# Designing a nanobody against a bacterial FeoA domain protein

The starting design was a 124-residue nanobody (VHH) set against a bacterial FeoA domain protein. All structures and outcomes here were computed, and none was tested by experiment.

Target: MPLTFAATGEVNTIKAVRGRNETVRFLESMGFVEGAAITVVSKLAGNLIVNVKDARVALNKDLASKIMI

Starting nanobody: QVQLQESGGGLVQAGGSLRLSCAASEHTDGIFQMGWFRQAPGKEREFVAAITLSDGDTYYADSVKGRFTISRDNAKRTQYLQMSSLKPEDTAVYYCAALDWDPSNPYSPGETYWGQGTQVTVSS

Here is the predicted structure of the unmutated complex.
């Protein structure tokens, strides 16, 4: 499912990243890759705060919707 | 708040088809994504399909890819789940979902609103 539907606090596994080549390359460079664990920490003012690997990252809703879990 | 009304559930034989509908109430201006989830007895609610309203992009659970198609009629504010090649494993209550992302509400960005559910039963 898209990451945007994920419950906060639950650990999920990234299945795929979708979108244009530039978007996919950007997200992958940030650690959003197939098999990586991801947790939605909170949702703020149009952004998702996520924990991926050992990093906390802010994603807007459009980027977050491209991450499949 | 958005109210969702589902319809089209019922009893169908394996290999059959059904079309589910989900109509939104008056306003969908803040809705970012619409989706379908399902829950079988004794199981957790699981994702089935979603559509992003801004670009029409669609997403499917692996278990339904190639069999189910989500679509939207914007004029009717209605989304559809076309289900084909149905299996007994597809038996569940199907819930329509709306992901509301209202930028004017900083405390509830990404709230999910749920319909009441419609039963789909696939007999062998």
């Amino acid at each position: 499912m898209p990451l945007t539907f994920a419950a906060t606090g639950e650990v999920n596994t990234i299945k795929a990243v979708r979108g244009r080549n530039e978007t996919v390359r950007f997200l992958e460079s940030m650690g959003f890759v197939e098999g990586a664990a991801i947790t939605v920490v909170s949702k703020l003012a149009g952004n998702l705060i996520v924990n991926v690997k050992d990093a906390r990252v802010a994603l807007n809703k459009d980027l977050a919707s491209k991450i499949m879990i | 708040q958005v109210q969702l009304q589902e319809s089209g559930g019922g009893l169908v034989q394996a290999g059959g088809s059904l079309r589910l509908s989900c109509a939104a109430s008056e306003h969908t201006d803040g809705i970012f994504q619409m989706g379908w989830f399902r829950q079988a007895p004794g199981k957790e609610r699981e994702f089935v399909a979603a559509i992003t309203l801004s670009d029409g992009d669609t997403y499917y659970a692996d278990s339904v890819k190639g069999r189910f198609t989500i679509s939207r009629d914007n004029a009717k504010r209605t989304q559809y789940l076309q289900m084909s090649s149905l299996k007994p494993e597809d038996t569940a209550v199907y819930y329509c979902a709306a992901l509301d992302w209202d930028p004017s509400n900083p405390y509830s960005p990404g709230e999910t609103y749920w319909g009441q559910g419609t039963q789909v039963t696939v007999s062998s």

Residues are numbered sequentially along each chain, without an antibody numbering scheme. Target residues are labelled as such; all others are the nanobody's.

Framework residues Phe37 and Phe47 covered the target's N-terminal segment, where target Phe5 also met CDR1 and CDR3. CDR2 faced target Arg18 and Lys66, while CDR3 reached the strands and loop from target Lys43 to Leu48. Each mutant was made from, and compared with, the best design so far, called the parent.

## 1. Ala97Leu, Leu99Asp and Gly110Arg

In CDR3, Ala97 grazed target Phe5, Leu99 packed against target Thr4 and Phe5, and the Gly110 backbone hydrogen-bonded to target Lys43. Substituted together, they scored far below the parent. No reliable pose emerged, so the loss could not be assigned, although burying aspartate beside a phenyl ring is generally costly.

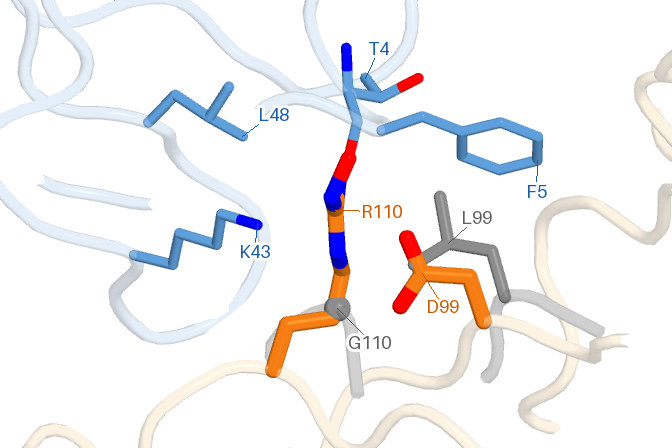
Gly110Arg and Leu99Asp near target Thr4, Phe5, Lys43 and Leu48, with old side chains gray, new ones orange and target residues blue. Throughout, dashed lines are the polar contacts of just the one model drawn; a bond that most other predictions lack is treated as absent in the text.

## 2. Gly110Arg

Gly110, which held target Lys43 through its backbone, was now substituted alone. Computed binding went down. Arginine lay against that lysine without the hydrogen bond, and the neighboring positive charges may have repelled each other.

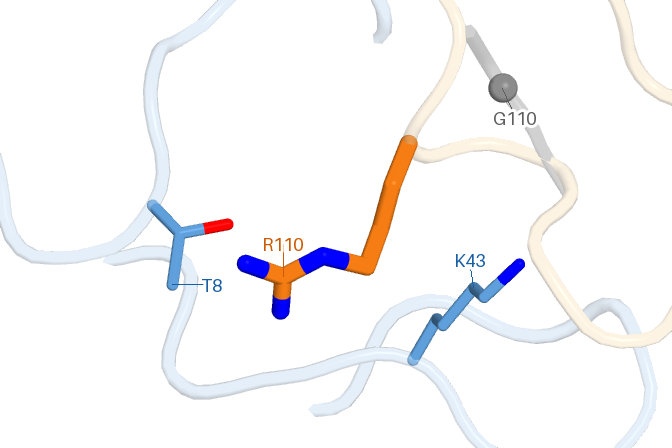
Gly110Arg with target Thr8 and Lys43.

## 3. Tyr107Asn

Tyr107 in CDR3 had no lasting contact with the target. The mutant scored above the parent and replaced it. Asparagine made no lasting contact either, leaving the gain unexplained by the interface.

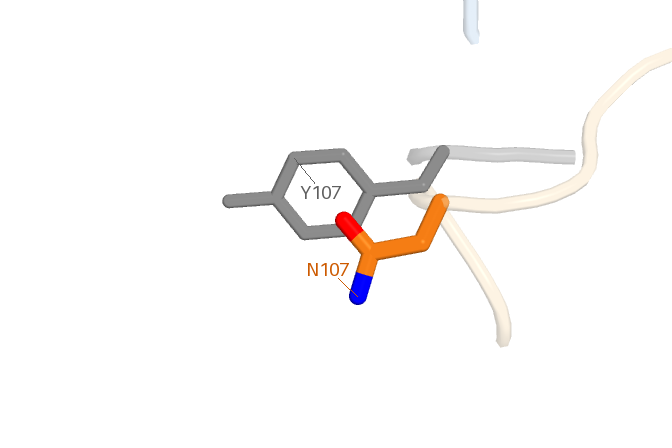
Tyr107Asn, with no target residue close enough to draw.

## 4. Gln33Glu

Gln33 in CDR1 hydrogen-bonded to target Thr4 and packed against target Phe5. The result was a predicted loss. Glutamate kept both contacts and reached target Pro2, but hydrogen bonds from Trp101 and Gly110 to the target's strand disappeared. A charge was probably unwelcome in this largely nonpolar patch.

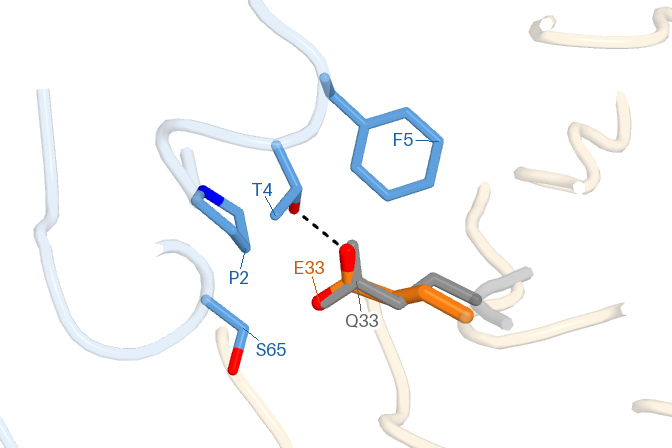
Gln33Glu with target Pro2, Thr4, Phe5 and Ser65.

## 5. Leu99Ala

Leu99 rested on target Thr4 and Phe5. With alanine there, computed binding fell sharply. Of those partners only target Phe5 remained, and Trp101 lost its hydrogen bond to the backbone of target Leu44. The shorter side chain likely left this region underpacked.

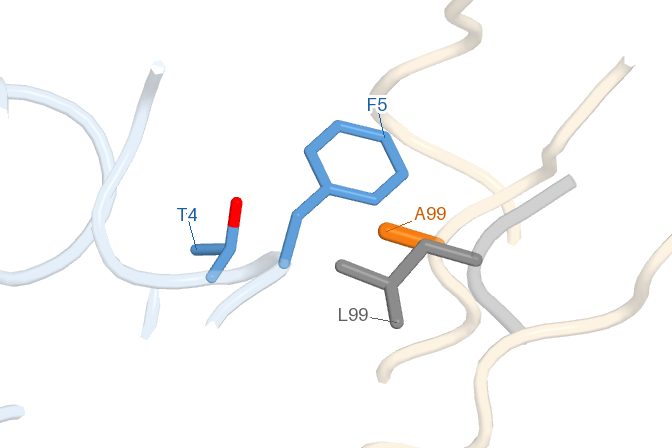
Leu99Ala with target Thr4 and Phe5.

## 6. Asp57Thr

Asp57 in CDR2 formed a salt bridge with target Lys66. The threonine mutant scored below the parent. It only brushed target Arg18, and the bridge from Asp55 to target Lys66 vanished too, suggesting that this basic patch favored acidic partners.

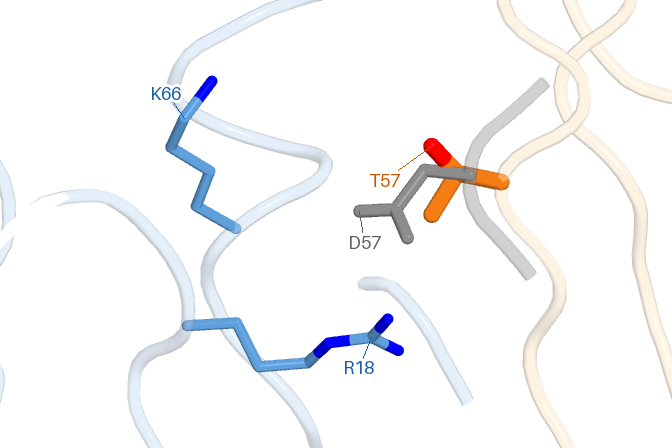
Asp57Thr with target Arg18 and Lys66.

## 7. Asp100Tyr

Asp100 in CDR3 made no persistent target contact. Tyrosine brought a predicted gain and was carried forward. It too stayed off the target, but Ser108 gained a backbone hydrogen bond with target Ala45, Ser54 bonded to target Asp62, and Ala50 reached target Phe5. Trp101 and Gly110 gave up hydrogen bonds, so the benefit may have come from a resettling of the loop.

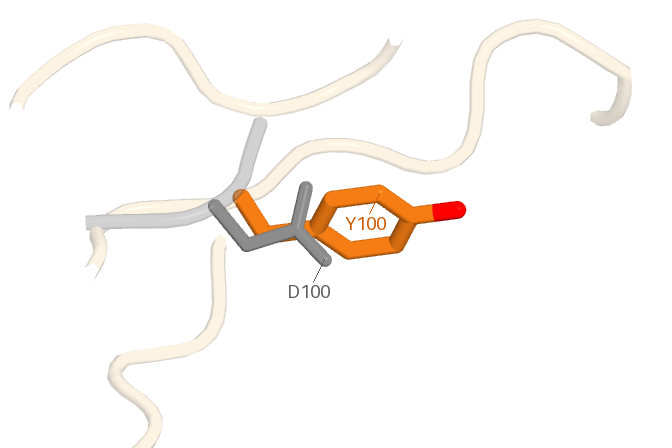
Asp100Tyr, with no target residue near enough to show.

## 8. Gln33Leu, Thr52Asp and Leu99Ala

Gln33 and Leu99 both contacted target Thr4 and Phe5, while Thr52 in CDR2 skimmed target Ser65. The combination produced a large predicted loss. Asp52 bridged to target Lys66, but Leu33 could not hydrogen-bond to target Thr4, and Ala99 hardly reached the target. Weakening both positions around that threonine may have outweighed the new bridge.

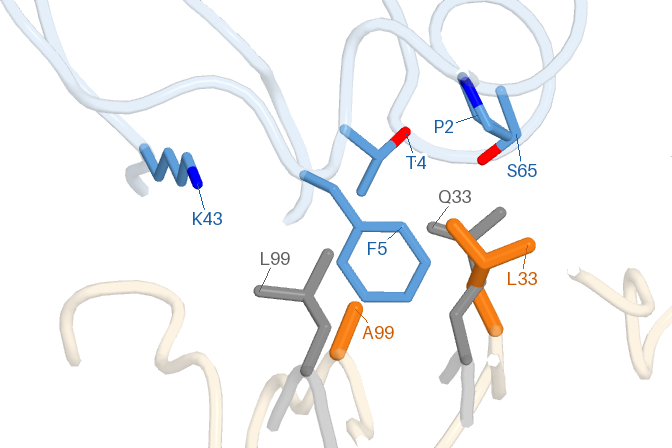
Gln33Leu and Leu99Ala with target Pro2, Thr4, Phe5, Lys43 and Ser65.

## 9. Ala50Trp

Ala50 in CDR2 sat against target Pro2 and Phe5. This mutant scored far below the parent. Tryptophan touched the same residues, but Gln33 lost target Phe5 and Tyr59 lost target Pro2 and Ser65. The large ring probably crowded its neighbors.

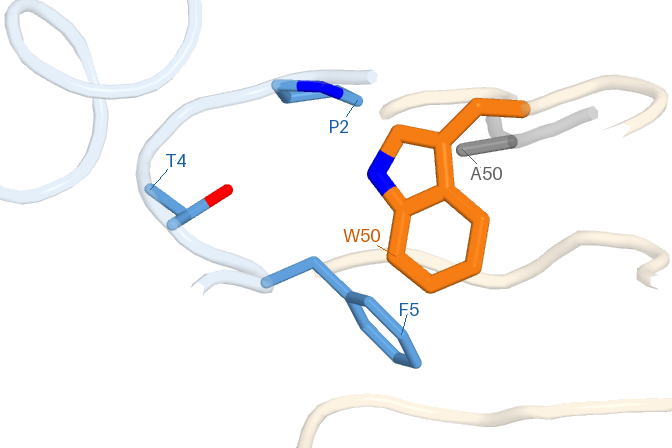
Ala50Trp with target Pro2, Thr4 and Phe5.

## 10. Thr52Asp, Leu99Ala and Gly110Ile

Thr52 lightly touched target Ser65, Leu99 packed on target Thr4 and Phe5, and Gly110 shared a backbone hydrogen bond with target Lys43. Computed binding went up, and all three substitutions entered the parent.

Asp52 paired with target Lys66, and Ala99 still met target Phe5. Ile110 kept the backbone bond and added packing against target Lys43, Gly46 and Asn47. Leu99Ala had been costly alone, so its companions presumably compensated for it or changed what that position needed.

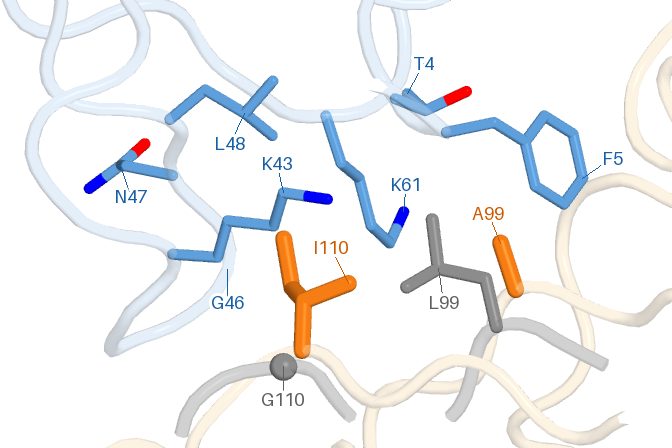
Gly110Ile and Leu99Ala with target Thr4, Phe5, Lys43, Gly46, Asn47, Leu48 and Lys61.

## 11. Ile110Gly

Ile110, lying against target Lys43, Gly46 and Asn47, was returned to glycine. A large predicted loss followed. The backbone bond survived, but the side-chain packing went, as did the contact between Pro109 and target Leu44. This reversal isolated isoleucine as an important part of the preceding gain.

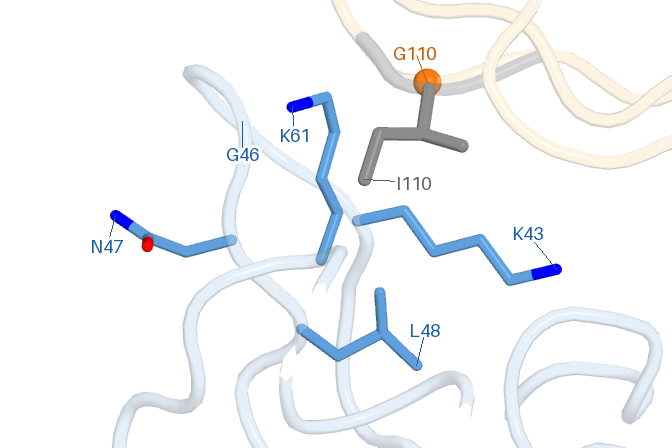
Ile110Gly with target Lys43, Gly46, Asn47, Leu48 and Lys61.

## 12. Ser108Gly

Ser108 in CDR3 made a backbone hydrogen bond with target Ala45. The mutant scored about level with the parent, which was retained. Glycine kept the bond, which needs no side chain, although Pro109 slipped off target Leu44.

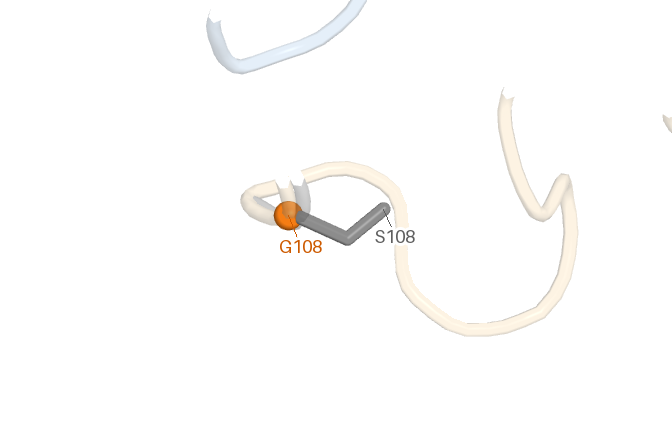
Ser108Gly, with no target residue close enough to draw.

## 13. Ile110Tyr

Ile110 packed against target Lys43 and the turn at target Gly46 and Asn47. Tyrosine sent computed binding far down. It preserved the contacts with target Lys43 but traded the turn for target Leu48. A long, flat ring apparently fitted this space less well than a compact, branched chain.

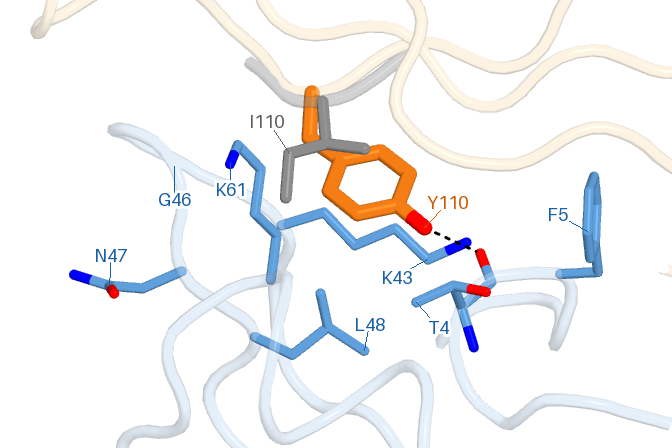
Ile110Tyr with target Thr4, Phe5, Lys43, Gly46, Asn47, Leu48 and Lys61.

## 14. Phe32Ile

Phe32 in CDR1 spanned target Thr4 and Lys61. The mutant scored below the parent. Isoleucine reached only the lysine, and Ile110 lost target Asn47. New polar contacts with target Ser65 and Arg18 evidently did not make up for the ring's broader coverage.

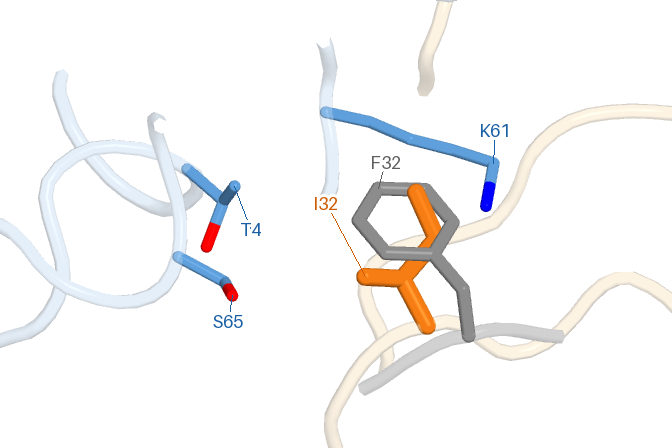
Phe32Ile with target Thr4, Lys61 and Ser65.

## 15. Ala97Tyr

Ala97 packed against target Phe5. Enlarging it caused a steep predicted loss. Tyrosine still met that ring, but Ala99 no longer did, suggesting there was little spare room.

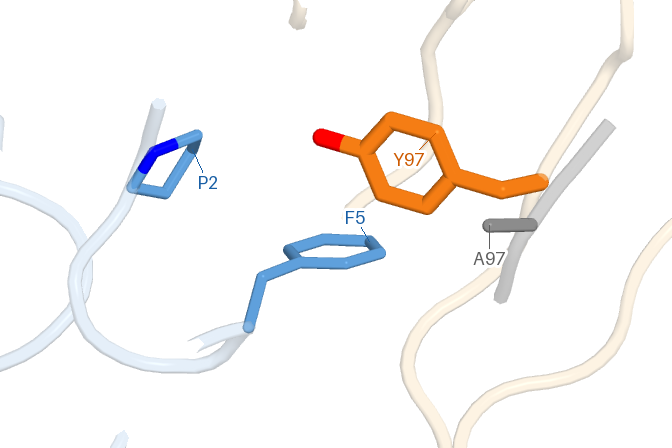
Ala97Tyr with target Pro2 and Phe5.

## 16. Ala50Gly

The methyl group of Ala50 touched target Pro2. Without it, computed binding went down. Glycine had no lasting target contact and probably left a small gap. Together with the tryptophan result, this pointed to a space suited to alanine.

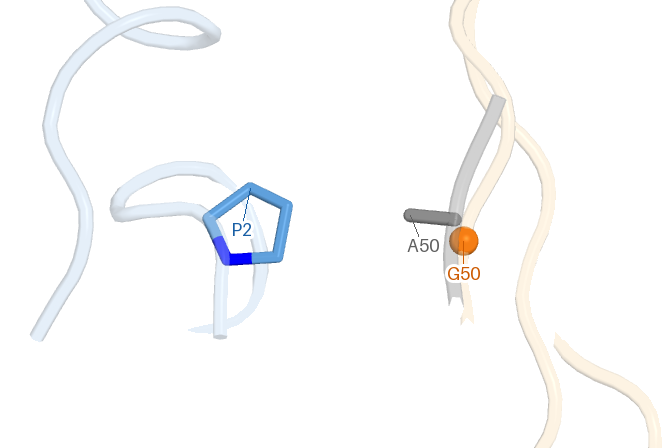
Ala50Gly with target Pro2.

## 17. Tyr59Pro

Tyr59 in CDR2 packed against target Arg18 and Met68 and hydrogen-bonded to target Lys66. Computed binding was essentially unchanged, and the parent stayed. Proline kept the packing but not the hydrogen bond. New links from Asp57 to target Arg18 and from Gln33 to target Ser65 may have offset that loss.

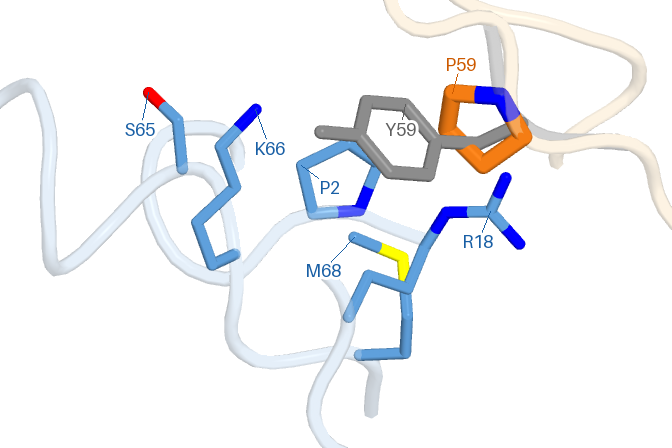
Tyr59Pro with target Pro2, Arg18, Ser65, Lys66 and Met68.

## The resulting design

The best design was mutant 10, carrying Thr52Asp, Leu99Ala, Asp100Tyr, Tyr107Asn and Gly110Ile. Its predicted binding was far above that of the start, with a confidently modelled interface.

Final nanobody: QVQLQESGGGLVQAGGSLRLSCAASEHTDGIFQMGWFRQAPGKEREFVAAIDLSDGDTYYADSVKGRFTISRDNAKRTQYLQMSSLKPEDTAVYYCAAAYWDPSNPNSPIETYWGQGTQVTVSS

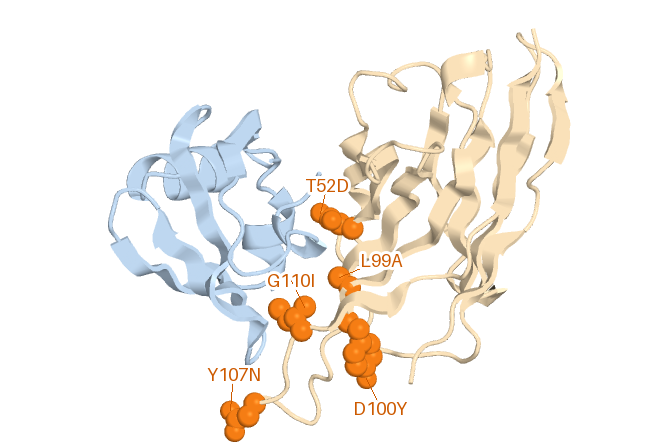
The final complex, with the target pale blue, the nanobody pale orange and side chains differing from the start as orange spheres.

## What this target wants from a binder

Around the target's Met1, Pro2, Thr4 and Phe5, the predictions favored a close, uncharged fit: aromatic Phe32, Phe37 and Phe47, small alanines at 50 and 97, and neutral Gln33 bonding to target Thr4. Alanine at 99 was tolerated only alongside Asp52 and Ile110.

Along the target's Lys43 to Asn47, they favored backbone pairing from positions 108 and 110, backed by Trp101 and a branched, hydrophobic Ile110. At target Lys66 they favored acidic partners, supplied by Asp52, Asp55 and Asp57, though only Asp57 was tested alone. Tyr100 and Asn107 helped without steady target contact, while positions 59 and 108 tolerated the substitutions tried.

The predictions argued against large rings at 50, 97 or 110, glycine at 50 or 110, negative charge at 33, arginine beside target Lys43, and removing the ring at 32 or the charge at 57.